# Reviewing nanobody substitutions against a Maribacter YopX domain protein

The target was a YopX protein domain-containing protein from Maribacter sp.

Target sequence: MKSQELRIGNWVDFEYGETERTYGFETQIEDAEDLVQIEHGNMKCRAIPLTKEWLEKFGFVKKTHSYTKDRISIKEQRKGYYFYHTGMEIKYVHQVQNLYYALTNEELTLKDETVIKD

Starting nanobody (VHH), numbered sequentially along the chain: QVQLQESGGGLVQAGSSLRLACAATGSFFSLRLQGWYRQAPGKQRGMVAIISRRGSTNYADSVKGRFTISRDNAKNTVYLQMNSLKPEDTATYYCHAPSGGGPSMLGGADDYWGQGTQVTVSS

Predicted complex (target, then binder):
Amino acid sequence: MKSQELRIGNWVDFEYGETERTYGFETQIEDAEDLVQIEHGNMKCRAIPLTKEWLEKFGFVKKTHSYTKDRISIKEQRKGYYFYHTGMEIKYVHQVQNLYYALTNEELTLKDETVIKD
Amino acid sequence: QVQLQESGGGLVQAGSSLRLACAATGSFFSLRLQGWYRQAPGKQRGMVAIISRRGSTNYADSVKGRFTISRDNAKNTVYLQMNSLKPEDTATYYCHAPSGGGPSMLGGADDYWGQGTQVTVSS
Repeated sequence: MKSQELRIGNWVDFEYGETERTYGFETQIEDAEDLVQIEHGNMKCRAIPLTKEWLEKFGFVKKTHSYTKDRISIKEQRKGYYFYHTGMEIKYVHQVQNLYYALTNEELTLKDETVIKD
Repeated sequence: QVQLQESGGGLVQAGSSLRLACAATGSFFSLRLQGWYRQAPGKQRGMVAIISRRGSTNYADSVKGRFTISRDNAKNTVYLQMNSLKPEDTATYYCHAPSGGGPSMLGGADDYWGQGTQVTVSS
């Protein structure tokens, strides 16, 4: 994963541990230094697959065929998640964060007080 | 060059608490990631807890709810509060910082390890 795909605040899964045993650590990119270290290969990270649980944690509300927050609608289909207006596939958590920022000029944050019920 | 020094180990009874400390020297900045690993005799060394510079944490399932990792960036020290200790927690505990976990002046180095501190929990 290239640093150009990422911004401060993006959720990623940092890889850490010894050569024979590695662990994941889902956390946010904290500063520009993180981006430099990712670019140089000193910090390894993986994209986090997008799930309905992540969308709910970001405050998207389930509708009949989609998840919606503000004016942004993401369709759920058999093979994944798609931005309603373009049909672009959204595979990863950081991609929904960057889409939301591009469209609203606001950062997507976790909604820690809401439990989505259907 | 960063050096990690553990303290706070000892012999305690099951159900007791201990607090380990890991002081980092040779760095003007807090390390991006620091944590604790443990190794019992005849077993592989395994992750116990890790903390980021800004306080995000991750724990092994076996210690969740009993252990708490924290940091004091002013002292460049990371703590492991171990509550409700069990005989299964008996191990040498190592302070650890993975490569790439520090500031750019420290990035790209090999992992940093402390010498270890013994924790023994009697039944």

All structures and binding outcomes here were computed, and none was measured.

## Step 1: S52->W

Predicted binding of the S52->W variant showed a loss relative to the template, meaning the best design so far, here the starting nanobody. S52, in the binder's CDR2, had rested against target F25 and hydrogen-bonded to target E30. The variant could not be placed reliably, so its contacts were unknown. Tryptophan probably needed more room than this site offered, and it lacked the serine hydroxyl. The substitution was dropped.

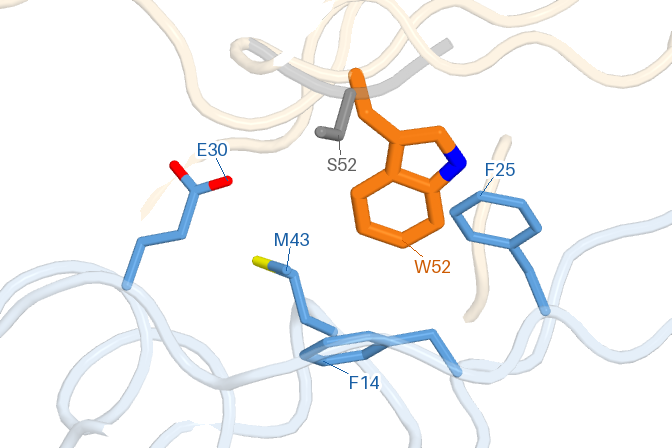
S52->W near target F14, F25, E30 and M43, with the old side chain gray, the new one orange and target residues blue. The close-ups each come from a single predicted structure, whose polar contacts are dashed; a bond that most other predictions lack is treated as absent in the text.

## Step 2: N58->I

As for N58->I, the binder was predicted to end up binding worse, and the template stood. This CDR2 asparagine had hydrogen-bonded to target Y16 and the backbone of G24 while lying against F25. No trustworthy complex emerged for the variant. Isoleucine can cover an aromatic ring, but its side chain cannot make hydrogen bonds, which may have been the cost.

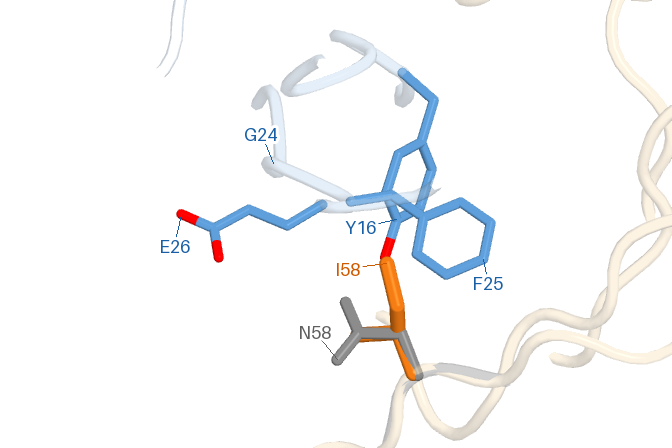
N58->I, laid onto the earlier pose, near target Y16, G24, F25 and E26.

## Step 3: R32->S and R53->K

With R32->S and R53->K together, predicted affinity was compromised, and neither was kept. In CDR1, R32 had formed salt bridges with target E30 and D34 and also touched M43. In CDR2, R53 had paired with target D31. The variant's placement was uncertain. Serine removed both charge and reach beside an acidic patch, whereas lysine kept the charge, so R32->S was the likelier cause, although the pair could not be separated.

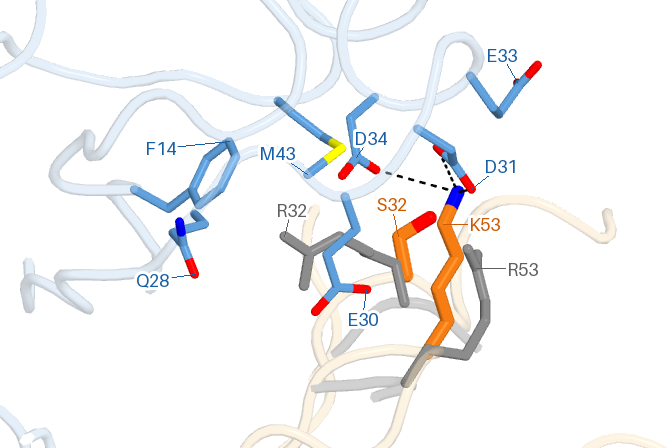
R32->S and R53->K near target E30, D31, E33, D34 and M43.

## Step 4: R53->S and G100->A

Modeling suggested that, upon R53->S and G100->A, the binder lost affinity for the target, so both were discarded. Serine could not reproduce the salt bridge from R53 to target D31. G100, in CDR3, had only grazed target N42 and M43. The lost charge was a plausible explanation, but with no dependable structure and a second substitution present, it remained unconfirmed.

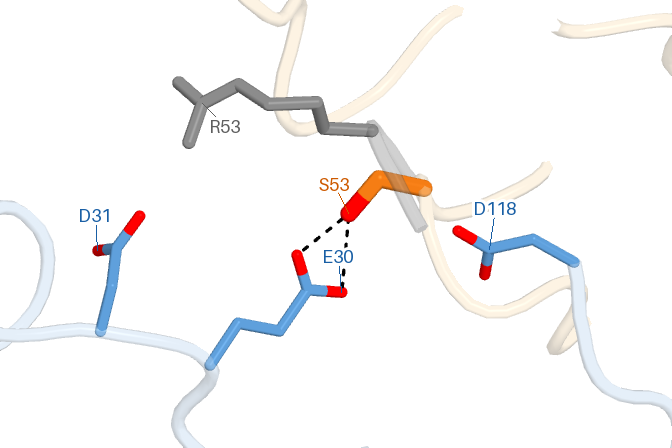
R53->S near target E30, D31 and D118.

## Step 5: R54->E and S99->R

Relative to the template, R54->E with S99->R seemed in the predictions to disfavor complex formation, and the pair was set aside. R54, in CDR2, had lain along target E30 and hydrogen-bonded to its backbone, while S99, in CDR3, had just brushed target N42. The variant found no convincing position on the target. A glutamate beside target E30 and D31 would be expected to repel them, though the new arginine may also have contributed.

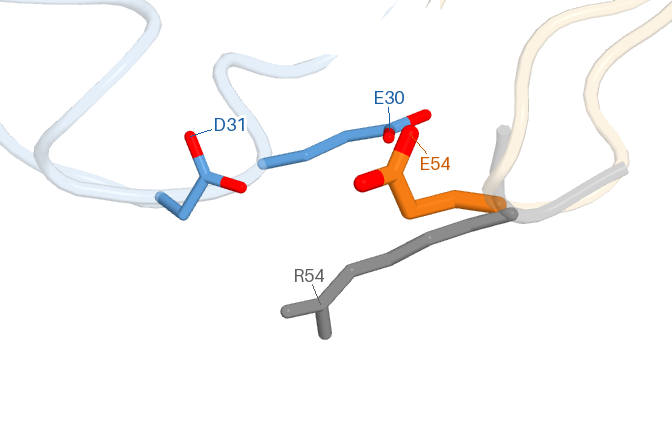
R54->E, laid onto the earlier pose, near target E30 and D31.

## Step 6: D111->Y

Predicted binding of the D111->Y variant showed a gain over the template. The CDR3 aspartate had made only glancing contact with target G17, whereas the tyrosine packed against target E18. The substitution removed a negative charge near a glutamate and supplied a ring to cover it, and either could have helped.

Elsewhere, binder L33 gained contact with target Y16 and binder M47 lost it. The salt bridge from framework R45 to target E18 also disappeared. This variant became the template.

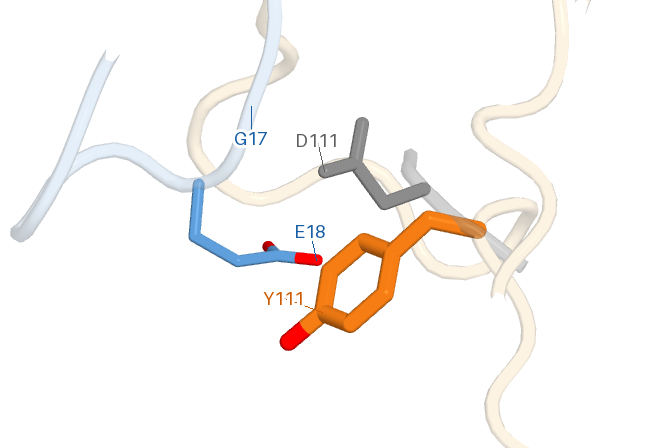
D111->Y near target G17 and E18.

## Step 7: S52->T

As for S52->T, modeled binding ended up worse, and serine stayed. Threonine preserved the hydrogen bond to target E30 and packed against F25, but the binder shifted, and its S56 lost a hydrogen bond to target T27. Taken with the tryptophan result, this suggested a tight site where even an extra methyl group disturbed the fit of CDR2.

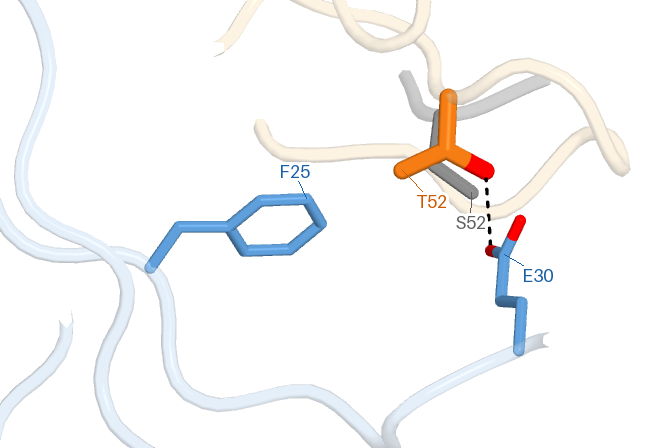
S52->T near target F25 and E30.

## Step 8: H96->D

Predicted affinity with H96->D was compromised, and the template was unchanged. In the template, this CDR3 histidine had hydrogen-bonded to target E18. Aspartate made no lasting contact, probably because it faced a like charge.

The binder moved, and its Y37, P98 and Y111 came away from target Y23, Y16 and E18, respectively. New bonds from binder R32 to the target Q28 backbone and from binder R53 to target D34 apparently did not compensate.

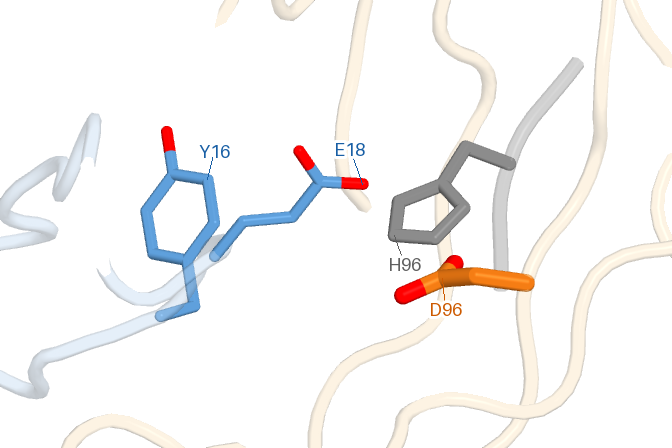
H96->D near target Y16 and E18.

## Step 9: N58->S and G101->Q

Modeling suggested that the binder lost affinity upon N58->S and G101->Q, and neither was carried forward. Serine at 58 still lay against target F25, as asparagine had. In CDR3, G101 had skimmed target M43, and glutamine found no stable partner. The binder's position changed, but these small contact differences did not explain the loss or assign it to either substitution.

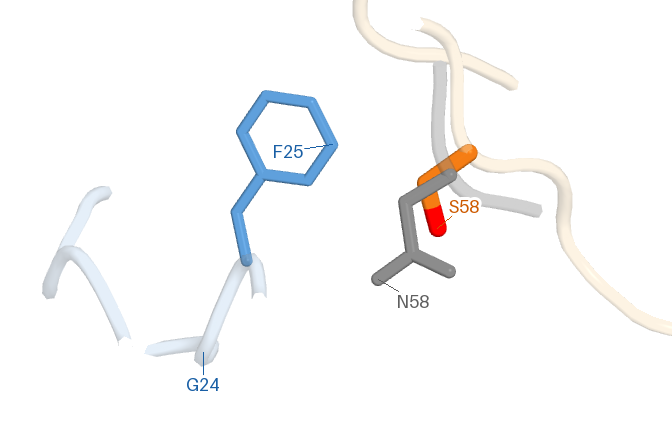
N58->S near target G24 and F25.

## Step 10: R32->H

Relative to the template, R32->H seemed to disfavor the modeled complex, so arginine was retained. Histidine still packed against target F14, E30 and D34 and added M43, but a hydrogen bond to E30 replaced the salt bridges to E30 and D34.

As the binder shifted, its M47 lost a backbone hydrogen bond to target Y23, while its R45 regained the salt bridge to E18. Histidine is shorter than arginine and mostly neutral, so the result suggested that this acidic patch called for a long, positively charged side chain.

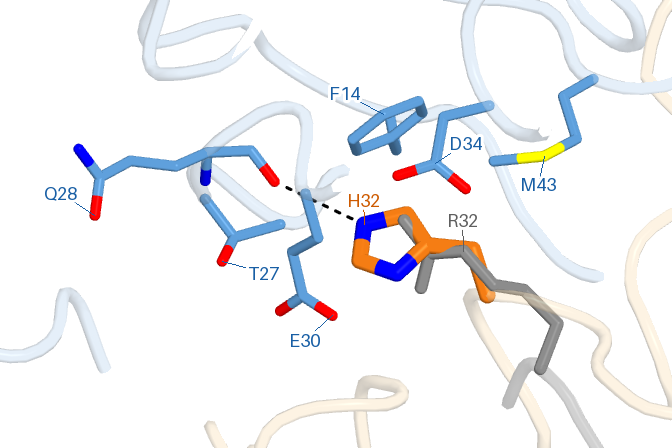
R32->H near target F14, Q28, E30, D34 and M43.

## Step 11: I50->W and G102->T

Predicted binding of the variant with I50->W and G102->T showed a large loss relative to the template, and both were rejected. I50, in CDR2, had sat against target Y16, while G102, in CDR3, had no persistent target contact. No credible arrangement was found for the variant. Tryptophan may have crowded the target's aromatic surface, or threonine may have restricted a glycine-rich loop.

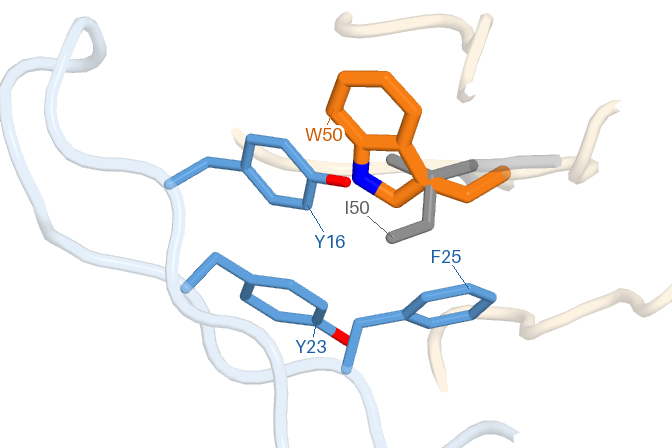
I50->W near target Y16, Y23 and F25.

## Step 12: L33->F and G100->Y

As for L33->F with G100->Y, the binder was predicted to end up binding far better. In CDR1, leucine had touched target Y16 and F25, and phenylalanine extended that contact to F14. In CDR3, G100 had held no consistent contact in this template, whereas tyrosine lay against target Q37, N42 and M43.

The binder settled into a new position, in which its R32 hydrogen-bonded to the target Q28 backbone and its H96 both packed against and hydrogen-bonded to target Y16. Phenylalanine plausibly filled out the aromatic cluster while tyrosine covered a partly polar patch beside it, but their separate contributions were unknown. Both entered the template.

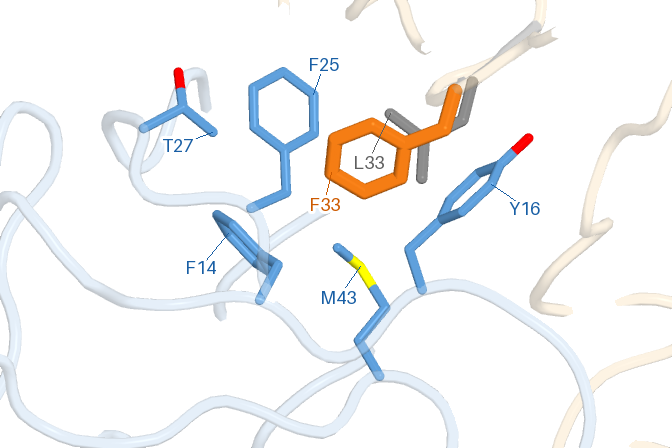
L33->F near target F14, Y16, F25, T27 and M43.

## Step 13: G107->P and A109->I

With G107->P and A109->I, both in CDR3, predicted affinity was compromised, and the pair was not adopted. Proline gave up the glycine's faint contact with target H40 and N42, while isoleucine packed against N42 more fully than alanine had. In the framework, W113 lost its hydrogen bond to target E18 and R45 gained a salt bridge to it. Proline may have constrained the loop unfavorably, although this step alone could not show that.

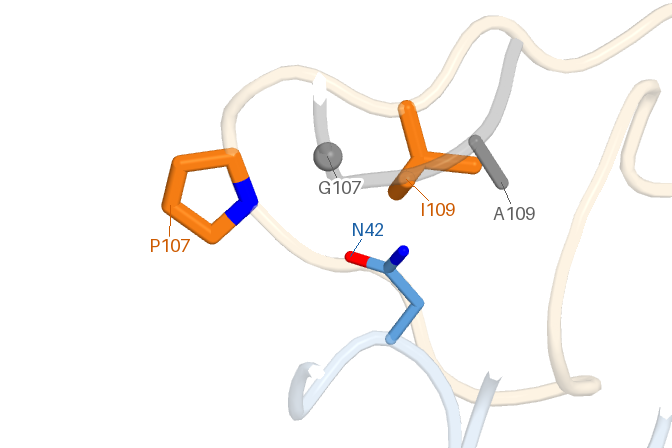
G107->P and A109->I near target N42, with the old binder laid onto the new pose.

## Step 14: S56->I

Modeling suggested that, upon S56->I, the binder lost affinity, so the template kept its serine. This CDR2 residue had touched target F25 and hydrogen-bonded to T27. Isoleucine packed against target W11, F25 and T27 but could not make that bond. Binder F33 also reached T27, and binder R53 gained a salt bridge to target E30. Despite the broader contact, the small hydrogen-bonding side chain apparently suited this spot better.

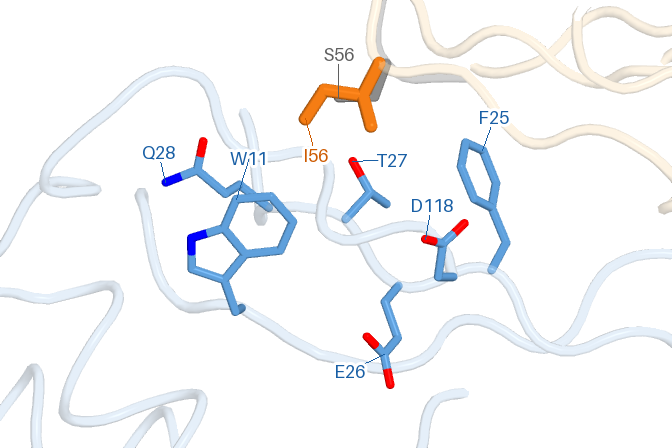
S56->I near target W11, F25, T27 and Q28.

## Step 15: G55->S and Y111->N

Relative to the template, G55->S with Y111->N was predicted to disfavor complex formation, and both were dropped. Position 55, in CDR2, did not engage the target steadily with either residue. Binder Y111 had covered target G17 and E18 and hydrogen-bonded to the G17 backbone, whereas asparagine only grazed G17. This hinted that the ring mattered beyond removing the original aspartate's charge, though an effect of G55->S on the loop could not be excluded.

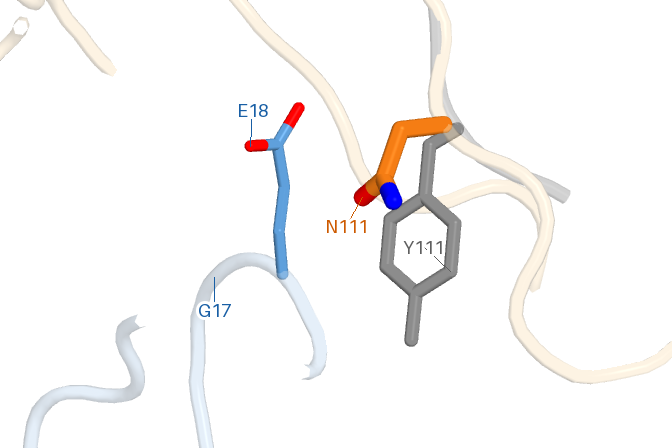
Y111->N near target G17 and E18.

## Step 16: F33->W and Y100->W

Predicted binding of the variant with F33->W and Y100->W showed a large loss relative to the template, which stayed as it was. At 33, tryptophan kept target F14 and F25 but exchanged Y16 for T27. At 100, it kept target Q37 and lost N42 and M43.

The binder was displaced, breaking the hydrogen bonds from its N58 to the target G24 backbone and from its W113 to target E18. One or both of the larger rings probably fitted poorly.

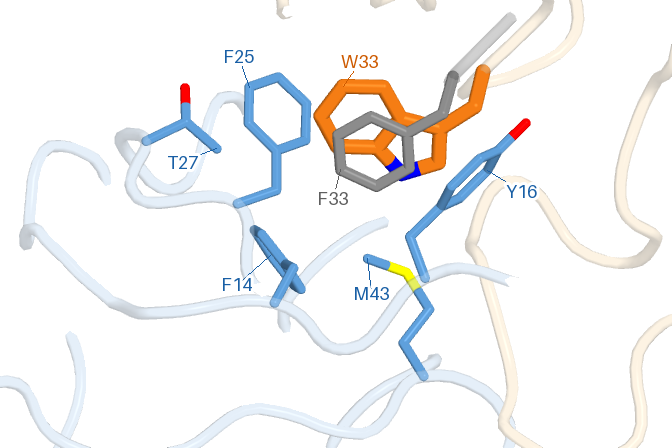
F33->W near target F14, Y16, F25, T27 and M43.

## Step 17: G107->P

As for G107->P alone, the binder was expected to end up binding worse, and glycine was kept. The light contact with target H40 and N42 vanished, the binder shifted, and its Y111 lost hold of target G17 and E18. Binder R45, P103 and M105 picked up target E18, Y16 and T19, respectively, without making up the difference. The loop seemed to need a backbone shape that proline could not adopt, which could also have accounted for step 13.

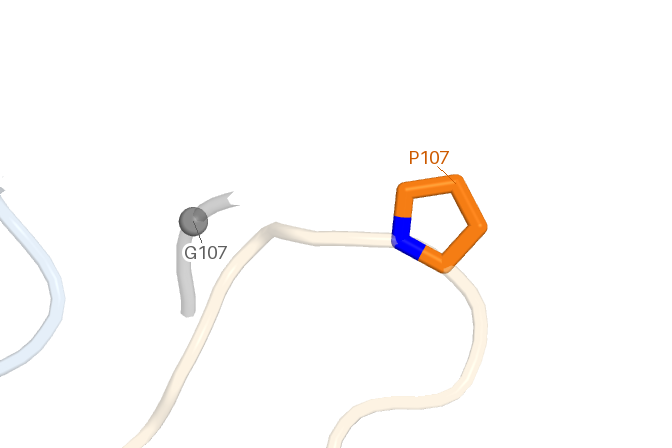
G107->P, with the old binder laid onto the new pose and no target residue close enough to draw.

## The final design

The best design was the one from step 12, carrying L33->F, G100->Y and D111->Y. It was predicted to bind far better than the starting nanobody, and its modeled interface was of moderate confidence.

Final sequence: QVQLQESGGGLVQAGSSLRLACAATGSFFSLRFQGWYRQAPGKQRGMVAIISRRGSTNYADSVKGRFTISRDNAKNTVYLQMNSLKPEDTATYYCHAPSYGGPSMLGGADYYWGQGTQVTVSS

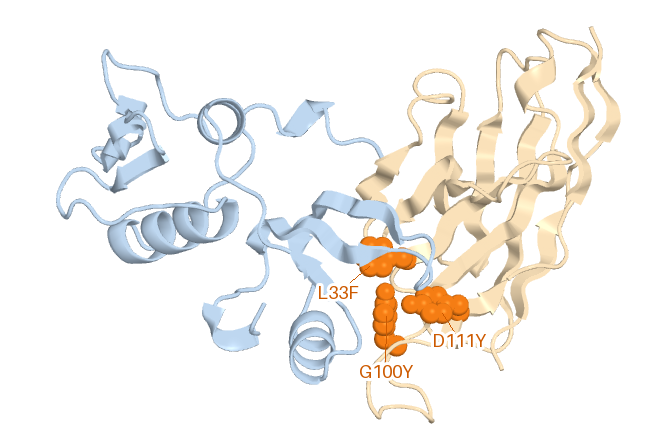
The final complex, with the target pale blue, the binder pale orange and the side chains that differ from the start as orange spheres.

## What the predictions favored against this target

The predictions favored hydrophobic cover for the target's aromatic strand residues F14, Y16, Y23 and F25, supplied by binder F33, Y37, M47, I50, H96 and P98. They also favored tyrosine at binder 111, over target G17 and E18, and at 100, over target Q37, N42 and M43. The evidence for F33 and Y100 came only from paired substitutions.

Target E30, D31 and D34 were best met by arginines, most clearly at binder 32 and more tentatively at 53 and 54. Binder S52, S56 and N58 supplied compact hydrogen-bonding side chains for target E30, T27 and the G24 backbone, respectively.

The predictions argued against acidic residues near target E18 and probably E30, extra bulk at binder 52, isoleucine at 56 or 58, and proline at 107. Every variant that introduced tryptophan, whether at 52, at 50, or at 33 and 100, was also disfavored. Added contact was not enough in itself, and tended not to pay when it cost an existing hydrogen bond or salt bridge in CDR1 or CDR2.